# Reading an antibody interface with ribosomal protein S30

An arginine on a loop of the 30S ribosomal protein S30 from Nonlabens meets both the heavy and light chains of an antibody Fv. Beside it, the target's strands expose a mixture of aromatic and charged side chains. The structures here are computed rather than measured, so read every binding effect as a prediction.

Target sequence: MEVVFNYQHVTGSTELEAYTKEKLQTIFDRYDWVTRADVFFRLENTSSRETGMIANIRLSAPGPRLFAEESHDTFKESVAKAVDQLKTQCEKRKASLIDHA

Starting Fv: VH: EVQLQESGPSLVKPSQTLSLTCSVTGDSITSGEWSWIRKFPGNKLEYMGYIIGSEITYYHPSLKSRISITRDTSKNQHYLQLSSVTTEDTATYYCANLQNGYWGEGTLVTVSA VL: DIVLTQSPATLSVTPGDSVSLSCRASQSVSFFLHWYQQKSHESPRLLIKYVSELVSGIPSRFSGSGSGTDFTLSINSVETEDFGMYFCQQDITGLDTFGGGTKLEIK

Here is the predicted structure of the unmutated complex.
């Protein structure tokens, strides 16, 4: 299982990477057919309340890749929300794979 | 250094099966996405499909009934088969790993009676 | 499928000119947009990944910008070795797709 980090004009952080890997591990443990995660961090100039710290996560899996994007006050919150979206997508994909296995 | 090389016949008759081999050196095909792309006359590129893991494939919907991508990990090769070809399948065929930007040299396959 | 539309189809320039090539996506690809160069009788060569990240070994006269649905490849002071085809490619979800290409040719 491979996790690749990409920073778009944002300073990298080993703490953020460790947090992200921990959250992604919950996906990898349940959905062993996920082969790679590409994680992107960037900042967006927007109003201050709900936005600015964007996490994009793309999962490589059988069939179309899975994708989630979240923008929140911290990168950690954005990662957590993106992983929640991806868990929902993985569960749907799992049902499809089981039907065709 | 990773190298990809396509091989197979350069001329195939209509209704036959086009069969190509991609030989990979410098990396193992057991990890990553290994794909076939073709370039038509007129420079249009079409992503045909890919193989990941030992046996899982995904194909362009327009090709799904005619395409098969397989691999032999002991030879570090992956294969394209395209059945029932017509002259519209004339193209330069590439194997690739697009996530890493690796492309083979390409092989022109002409479908002609 | 996500359709990538490149314009112009052909761009005729003199070496030393600066140029911009456009790629538009039929729906957002976020920043999962890449640029390739392909010269005659060669394989495609990755120039720029993720909109603006210059690939190691690619001259700094190449740059990329954009986001979402509108993307631009810029070449500052075109050199004779730059003539050829340029393709954009997206890989956000589903099967990857390519633009129709822009031919950069000598005037």
């Amino acid at each position: 299982m491979e996790v690749v980090f990409n920073y778009q004009h944002v300073t990298g952080s080993t703490e953020l990477e460790a947090y992200t890997k921990e959250k992604l591990q919950t996906i990898f443990d349940r959905y062993d057919w996920v082969t790679r995660a590409d994680v992107f961090f960037r900042l967006e100039n927007t109003s201050s309340r709900e936005t600015g710290m964007i996490a994009n996560i793309r999962l490589s899996a059988p069939g179309p890749r899975l994708f989630a994007e979240e923008s929140h006050d911290t990168f950690k919150e954005s990662v957590a929300k993106a992983v929640d979206q991806l868990k929902t997508q993985c569960e749907k994909r799992k049902a499809s794979l089981i039907d065709h296995a | 250094e990773v190298q990809l090389q396509e091989s197979g016949p350069s001329l195939v008759k209509p209704s036959q099966t086009l069969s190509l081999t991609c030989s990979v050196t410098g990396d193992s095909i057991t990890s990553g996405e290994w794909s076939w792309i073709r370039k038509f006359p007129g420079n249009k590129l079409e992503y045909m499909g890919y193989i990941i893991g030992s046996e899982i494939t995904y194909y362009h919907p327009s090709l799904k009934s005619r395409i098969s991508i397989t691999r032999d990990t002991s030879k570090n090769q992956h294969y394209l088969q395209l059945s029932s070809v017509t002259t519209e399948d004339t193209a330069t065929y590439y194997c690739a790993n697009l996530q890493n930007g690796y492309w083979g040299e390409g092989t022109l396959v002409t479908v002609s009676a | 499928d996500i359709v990538l539309t490149q314009s112009p189809a052909t761009l005729s320039v003199t070496p030393g000119d600066s140029v911009s090539l456009s790629c538009r996506a039929s729906q957002s690809v976020s920043f999962f947009l890449h640029w390739y160069q392909q010269k005659s009788h060669e394989s495609p060569r990755l120039l720029i990944k993720y909109v603006s990240e210059l690939v190691s070994g690619i001259p700094s006269r190449f740059s990329g910008s954009g986001s979402g649905t509108d993307f631009t490849l810029s070449i500052n002071s075109v050199e004779t070795e730059d003539f050829g085809m340029y393709f954009c490619q997206q890989d956000i979800t589903g099967l990857d797709t390519f633009g129709g290409g822009t031919k950069l040719e000598i005037k």

Numbering runs sequentially along each chain. Antibody residues are labeled heavy or light, and all others belong to the target.

That arginine, Arg65, starts out in salt bridges with heavy Glu33 and light Asp96. Each design is compared with the baseline, the best design so far.

## The light chain against the strands

The first design combines heavy Y58F and light F32E. Heavy Tyr58 rests on target Gly63 and Pro64, while light Phe32 lies against Phe40, Arg58 and Phe67. When the pair is modeled, the complex is destabilized, and no reliable pose emerges. A carboxylate may fit poorly between aromatic rings, but the lost tyrosine hydroxyl could also matter.

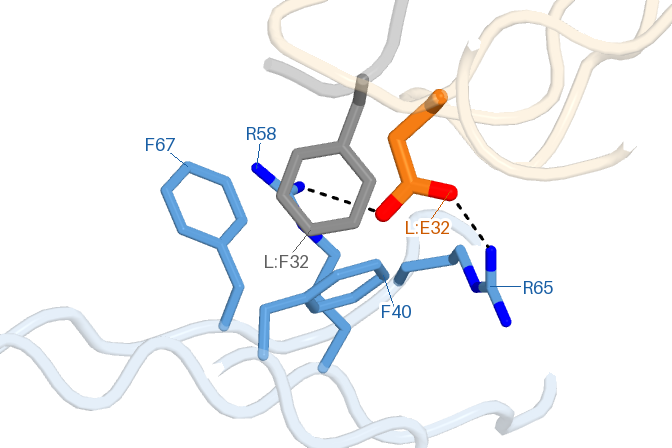
Light F32E is shown with the old side chain gray, the new one orange, and target Phe40, Arg58, Arg65 and Phe67 blue. Each close-up shows one of several predicted models, with close polar atoms joined by dashes; the description keeps to bonds found in a majority of the models.

Light F32I changes the same ring, alongside light D91G. Light Asp91 forms a salt bridge with target Arg58, and its backbone hydrogen-bonds to Arg58 and Arg65. Incorporating both replacements is predicted to reduce affinity sharply. The pose is uncertain, but removing both a ring and a countercharge plausibly leaves Arg58 poorly accommodated.

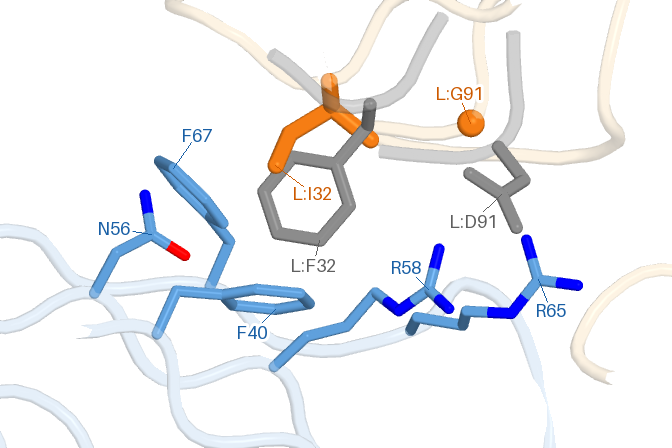
Light F32I and D91G appear with target Phe40, Asn56, Arg58, Arg65 and Phe67.

Light F32K alone replaces the ring that meets target Phe40, Arg58 and Phe67. Predicted engagement wanes greatly, with no dependable pose. Here the cost belongs to one replacement: lysine probably gives up flat packing surface while bringing positive charge near Arg58.

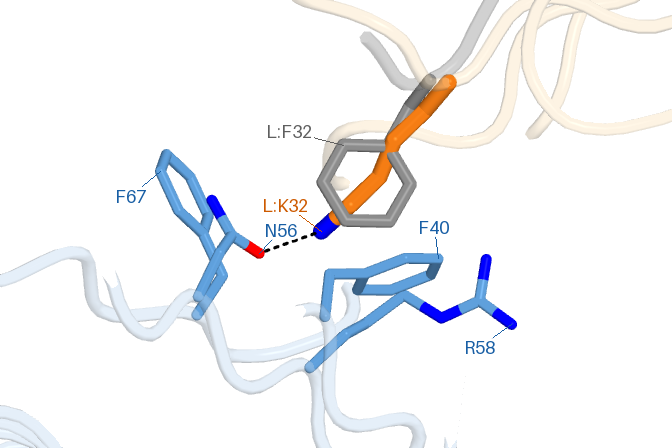
Light F32K appears with target Phe40, Asn56, Arg58 and Phe67.

Light F31Y adds a hydroxyl to the neighboring ring, which touches target Gln8, Phe40, Arg42 and Asn56. Computed affinity stands about level with that of the baseline. Tyrosine keeps only Phe40 and Arg42, while light Tyr50 gains a hydrogen bond to Asp38 and light Thr93 gains packing and a backbone hydrogen bond with Arg65. Gains and losses may cancel, and the replacement is not kept.

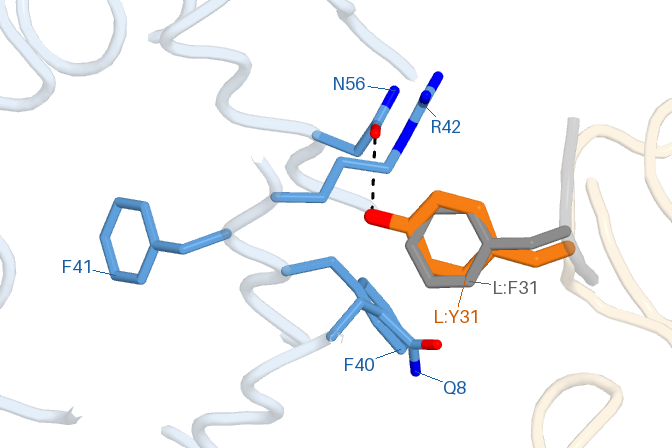
Light F31Y appears with target Gln8, Phe40, Phe41, Arg42 and Asn56.

Heavy E33T removes a salt bridge to target Arg65, while light F32W enlarges the ring against Phe40, Arg58 and Phe67. When these are modeled together, the complex is destabilized and its geometry is unclear. Either the lost charge or the extra bulk could be responsible. The starting Fv remains the baseline.

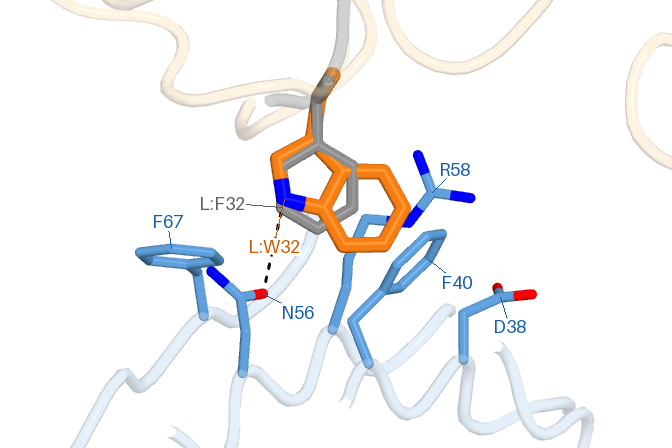
Light F32W appears with target Asp38, Phe40, Asn56, Arg58 and Phe67.

## The proline loop and its surroundings

Heavy I56F replaces a branched side chain lying on target Pro62. Incorporating it is predicted to boost affinity, and this design becomes the baseline. Phenylalanine keeps the contact, probably offering proline's ring a broader face. Light Thr93 again gains its contacts with Arg65, though these brought no net benefit with light F31Y.

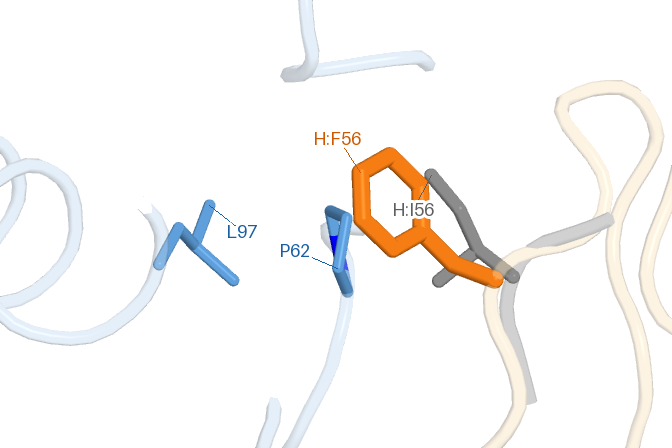
Heavy I56F appears with target Pro62 and Leu97.

Next, light S30Q accompanies light F32K. Light Ser30 only grazes target Arg42, Asn56, Phe67 and Glu69, whereas light Phe32 sits against Phe40, Arg58 and Phe67. Modeled engagement falls steeply, leaving no trustworthy pose. The lysine's earlier result could account for this, so little can be learned about glutamine.

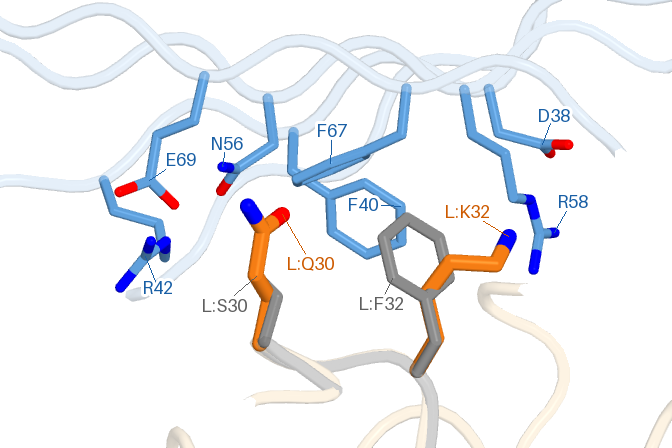
Light F32K and S30Q, laid onto the earlier design's pose, appear with target Asp38, Phe40, Arg42, Asn56, Arg58, Phe67 and Glu69.

Heavy Y50H and F56L both face the loop. Heavy Tyr50 hydrogen-bonds to the backbone of target Ala61 and Gly63, and heavy Phe56 covers Pro62. Predicted affinity stands below that of the baseline. Leucine still meets Pro62, but histidine merely brushes Gly63, perhaps too short to make tyrosine's bonds. Light Gly94 also loses its backbone bond to Arg65, while light Thr93 picks up Phe67. Either replacement may contribute to the decline.

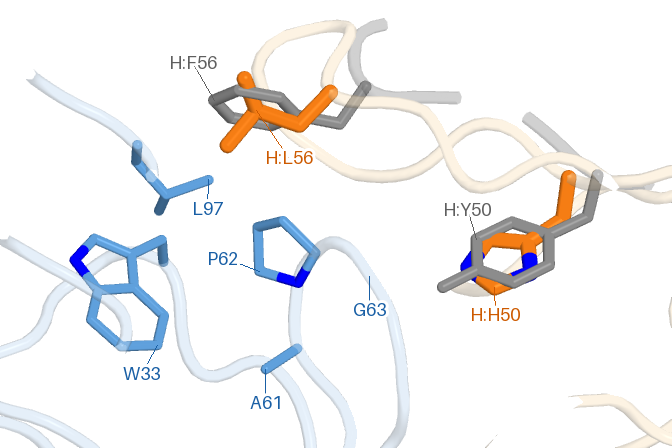
Heavy F56L and Y50H appear with target Trp33, Ala61, Pro62, Gly63 and Leu97.

Heavy Y58G removes the ring on target Gly63 and Pro64, and light T93G alters a residue that holds Arg65 through packing and a backbone bond. When both are modeled, the complex is greatly destabilized. No pose is reliable, but glycines remove packing surface and may loosen both antibody loops.

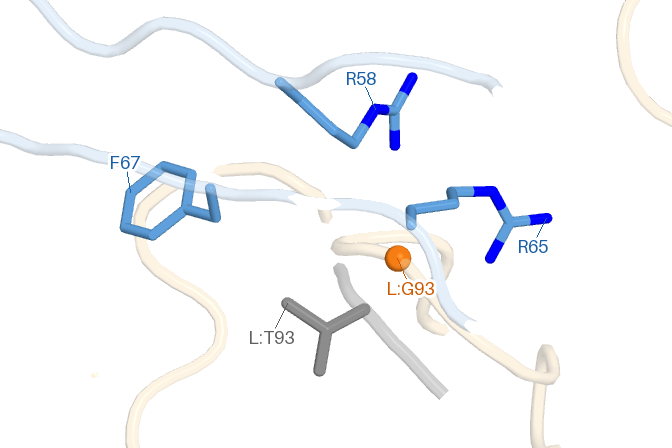
Light T93G, laid onto the earlier design's pose, appears with target Arg58, Arg65 and Phe67.

Heavy Y58S changes only the residue on target Gly63 and Pro64. Incorporating it is expected to reduce affinity, so tyrosine stays. Serine reaches Gly63 but not Pro64, suggesting that covering this proline matters. Elsewhere, Arg65 loses light Asp91's backbone bond and light Thr93's packing, while heavy Glu33 gains a bond to Ser60 and light Thr93 meets Phe67.

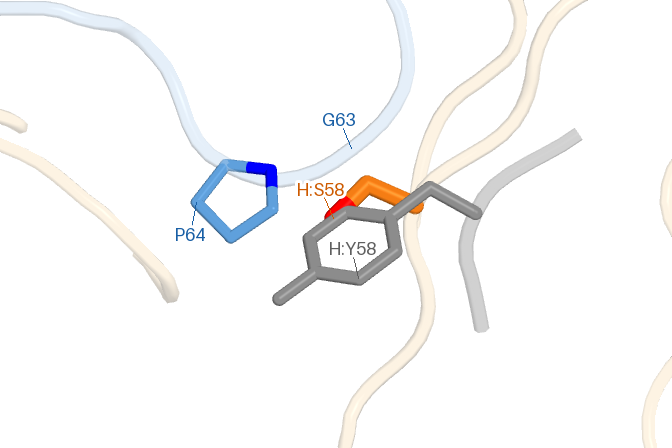
Heavy Y58S appears with target Gly63 and Pro64.

## The edges of the site

Heavy S54R and light S30K lengthen peripheral side chains. Heavy Ser54 has no lasting target contact, and light Ser30 skims Arg42, Asn56, Phe67 and Glu69. Predicted engagement intensifies, and both replacements enter the baseline. Heavy Arg54 forms a salt bridge with Asp32, and light Lys30 lies against Phe67. Heavy Ile52 adds contacts with Thr35 and Ser60, although light Thr93 stops packing against Arg65. Longer reach probably helps, but neither replacement can be credited alone.

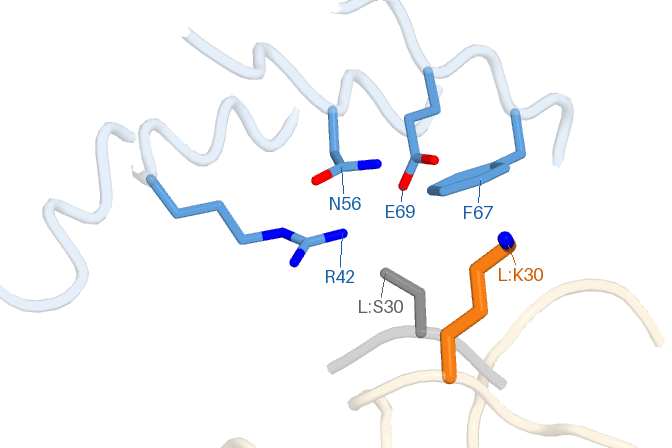
Light S30K appears with target Arg42, Asn56, Phe67 and Glu69.

## Around target Arg65 and Phe67

Heavy E33R reverses the charge of a salt-bridge partner of target Arg65, while light K30R changes the lysine on Phe67. Computed affinity stands roughly level with that of the baseline, and neither is kept. Light Arg30 retains Phe67 and adds a salt bridge to Glu69, possibly offsetting repulsion between heavy Arg33 and Arg65. Heavy Tyr50 loses its bond to Ala61, heavy Ile52 its contact with Ser60, and light Tyr50 a bond to Arg58.

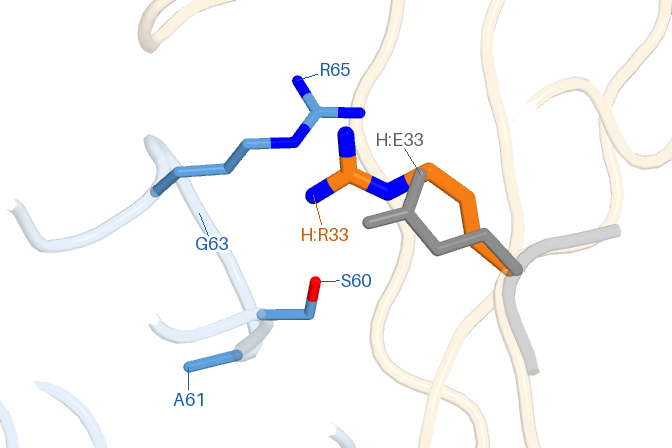
Heavy E33R appears with target Ser60, Ala61, Gly63 and Arg65.

Heavy E33R now comes with heavy Q99E. In the baseline, heavy Glu33 pairs with target Arg65, while heavy Gln99 leans on Arg36 and hydrogen-bonds to Ser60. When this pair is modeled, the complex is stabilized, and both are carried forward.

Heavy Glu99 keeps glutamine's contacts, adding a backbone bond to Arg36 and a salt bridge to Arg65. Heavy Arg33 bonds to the Ala61 backbone and lies against Arg65 despite their like charges. The contacts lost elsewhere match those of the previous design. A likely reading is that the new glutamate takes over as Arg65's countercharge, making a nearby arginine tolerable, though neither replacement is tested alone.

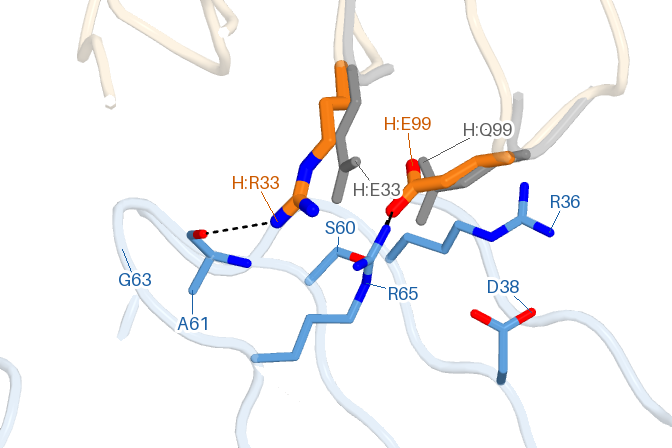
Heavy Q99E and E33R appear with target Arg36, Asp38, Ser60, Ala61, Gly63 and Arg65.

Heavy R33W replaces the arginine touching target Ala61 and Arg65, and light I92Q changes a residue now in only faint contact with Arg58 and Arg65. Incorporating them is predicted to reduce affinity severely. Tryptophan may crowd the loop, or glutamine may suit the nearby aromatic surface poorly; without a credible pose, the cause stays open.

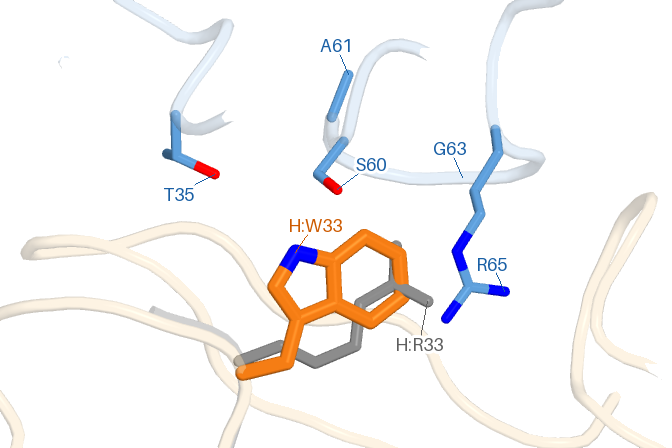
Heavy R33W appears with target Thr35, Ser60, Ala61, Gly63 and Arg65.

Light I92F alone replaces that isoleucine at the fringe of target Arg58 and Arg65. Modeled engagement intensifies, and the replacement is kept. The new ring settles against Phe67, probably restoring, with a larger surface, a contact that isoleucine makes in the starting Fv.

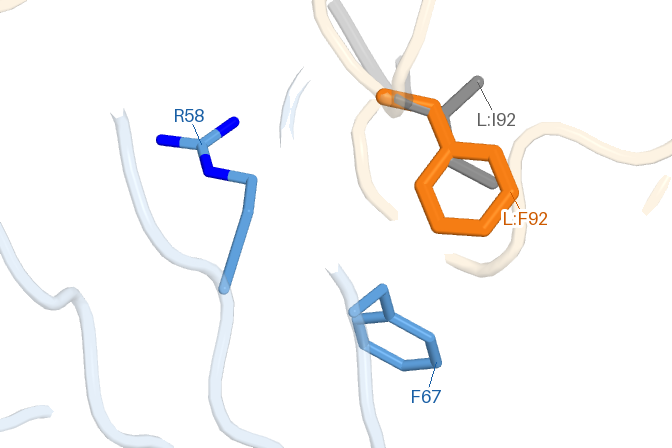
Light I92F appears with target Arg58 and Phe67.

## The whole interface

The best design carries heavy E33R, S54R, I56F and Q99E with light S30K and I92F. It is predicted to bind far better than the starting Fv, and its interface is modeled with confidence. In this model, heavy Phe56 also reaches target Leu97, while heavy Arg33 no longer shows its bond to Ala61.

Final Fv: VH: EVQLQESGPSLVKPSQTLSLTCSVTGDSITSGRWSWIRKFPGNKLEYMGYIIGREFTYYHPSLKSRISITRDTSKNQHYLQLSSVTTEDTATYYCANLENGYWGEGTLVTVSA VL: DIVLTQSPATLSVTPGDSVSLSCRASQSVKFFLHWYQQKSHESPRLLIKYVSELVSGIPSRFSGSGSGTDFTLSINSVETEDFGMYFCQQDFTGLDTFGGGTKLEIK

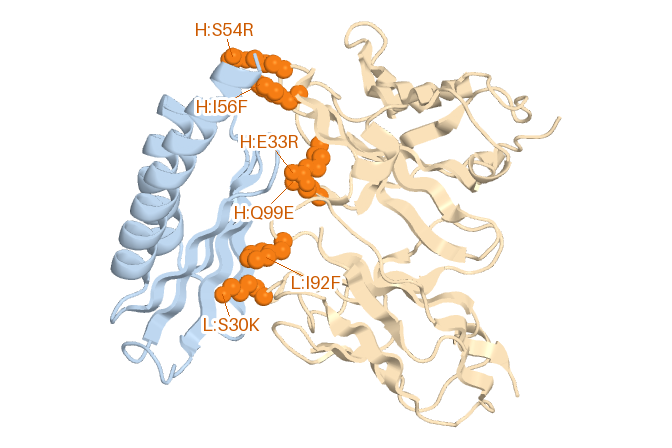
The final complex shows the target in pale blue, the antibody in pale orange, and side chains that differ from the start as orange spheres.

The predictions favor aromatic side chains over the target's exposed rings: phenylalanine at light 32 and 92 against Phe40 and Phe67, phenylalanine or tyrosine at light 31, and heavy Phe56 and Tyr58 over Pro62 and Pro64. They also favor keeping heavy Tyr50, which hydrogen-bonds to the loop backbone.

The favored designs give the target's arginines acidic partners, with light Asp91 at Arg58 and light Asp96 and heavy Glu99 at Arg65. At the edges, long basic side chains at heavy 54 and light 30 are favored as a pair. The models argue against lysine at light 32 and small residues at heavy 58, and they favor positive charge at heavy 33 only in the design that also supplies a new acid for Arg65.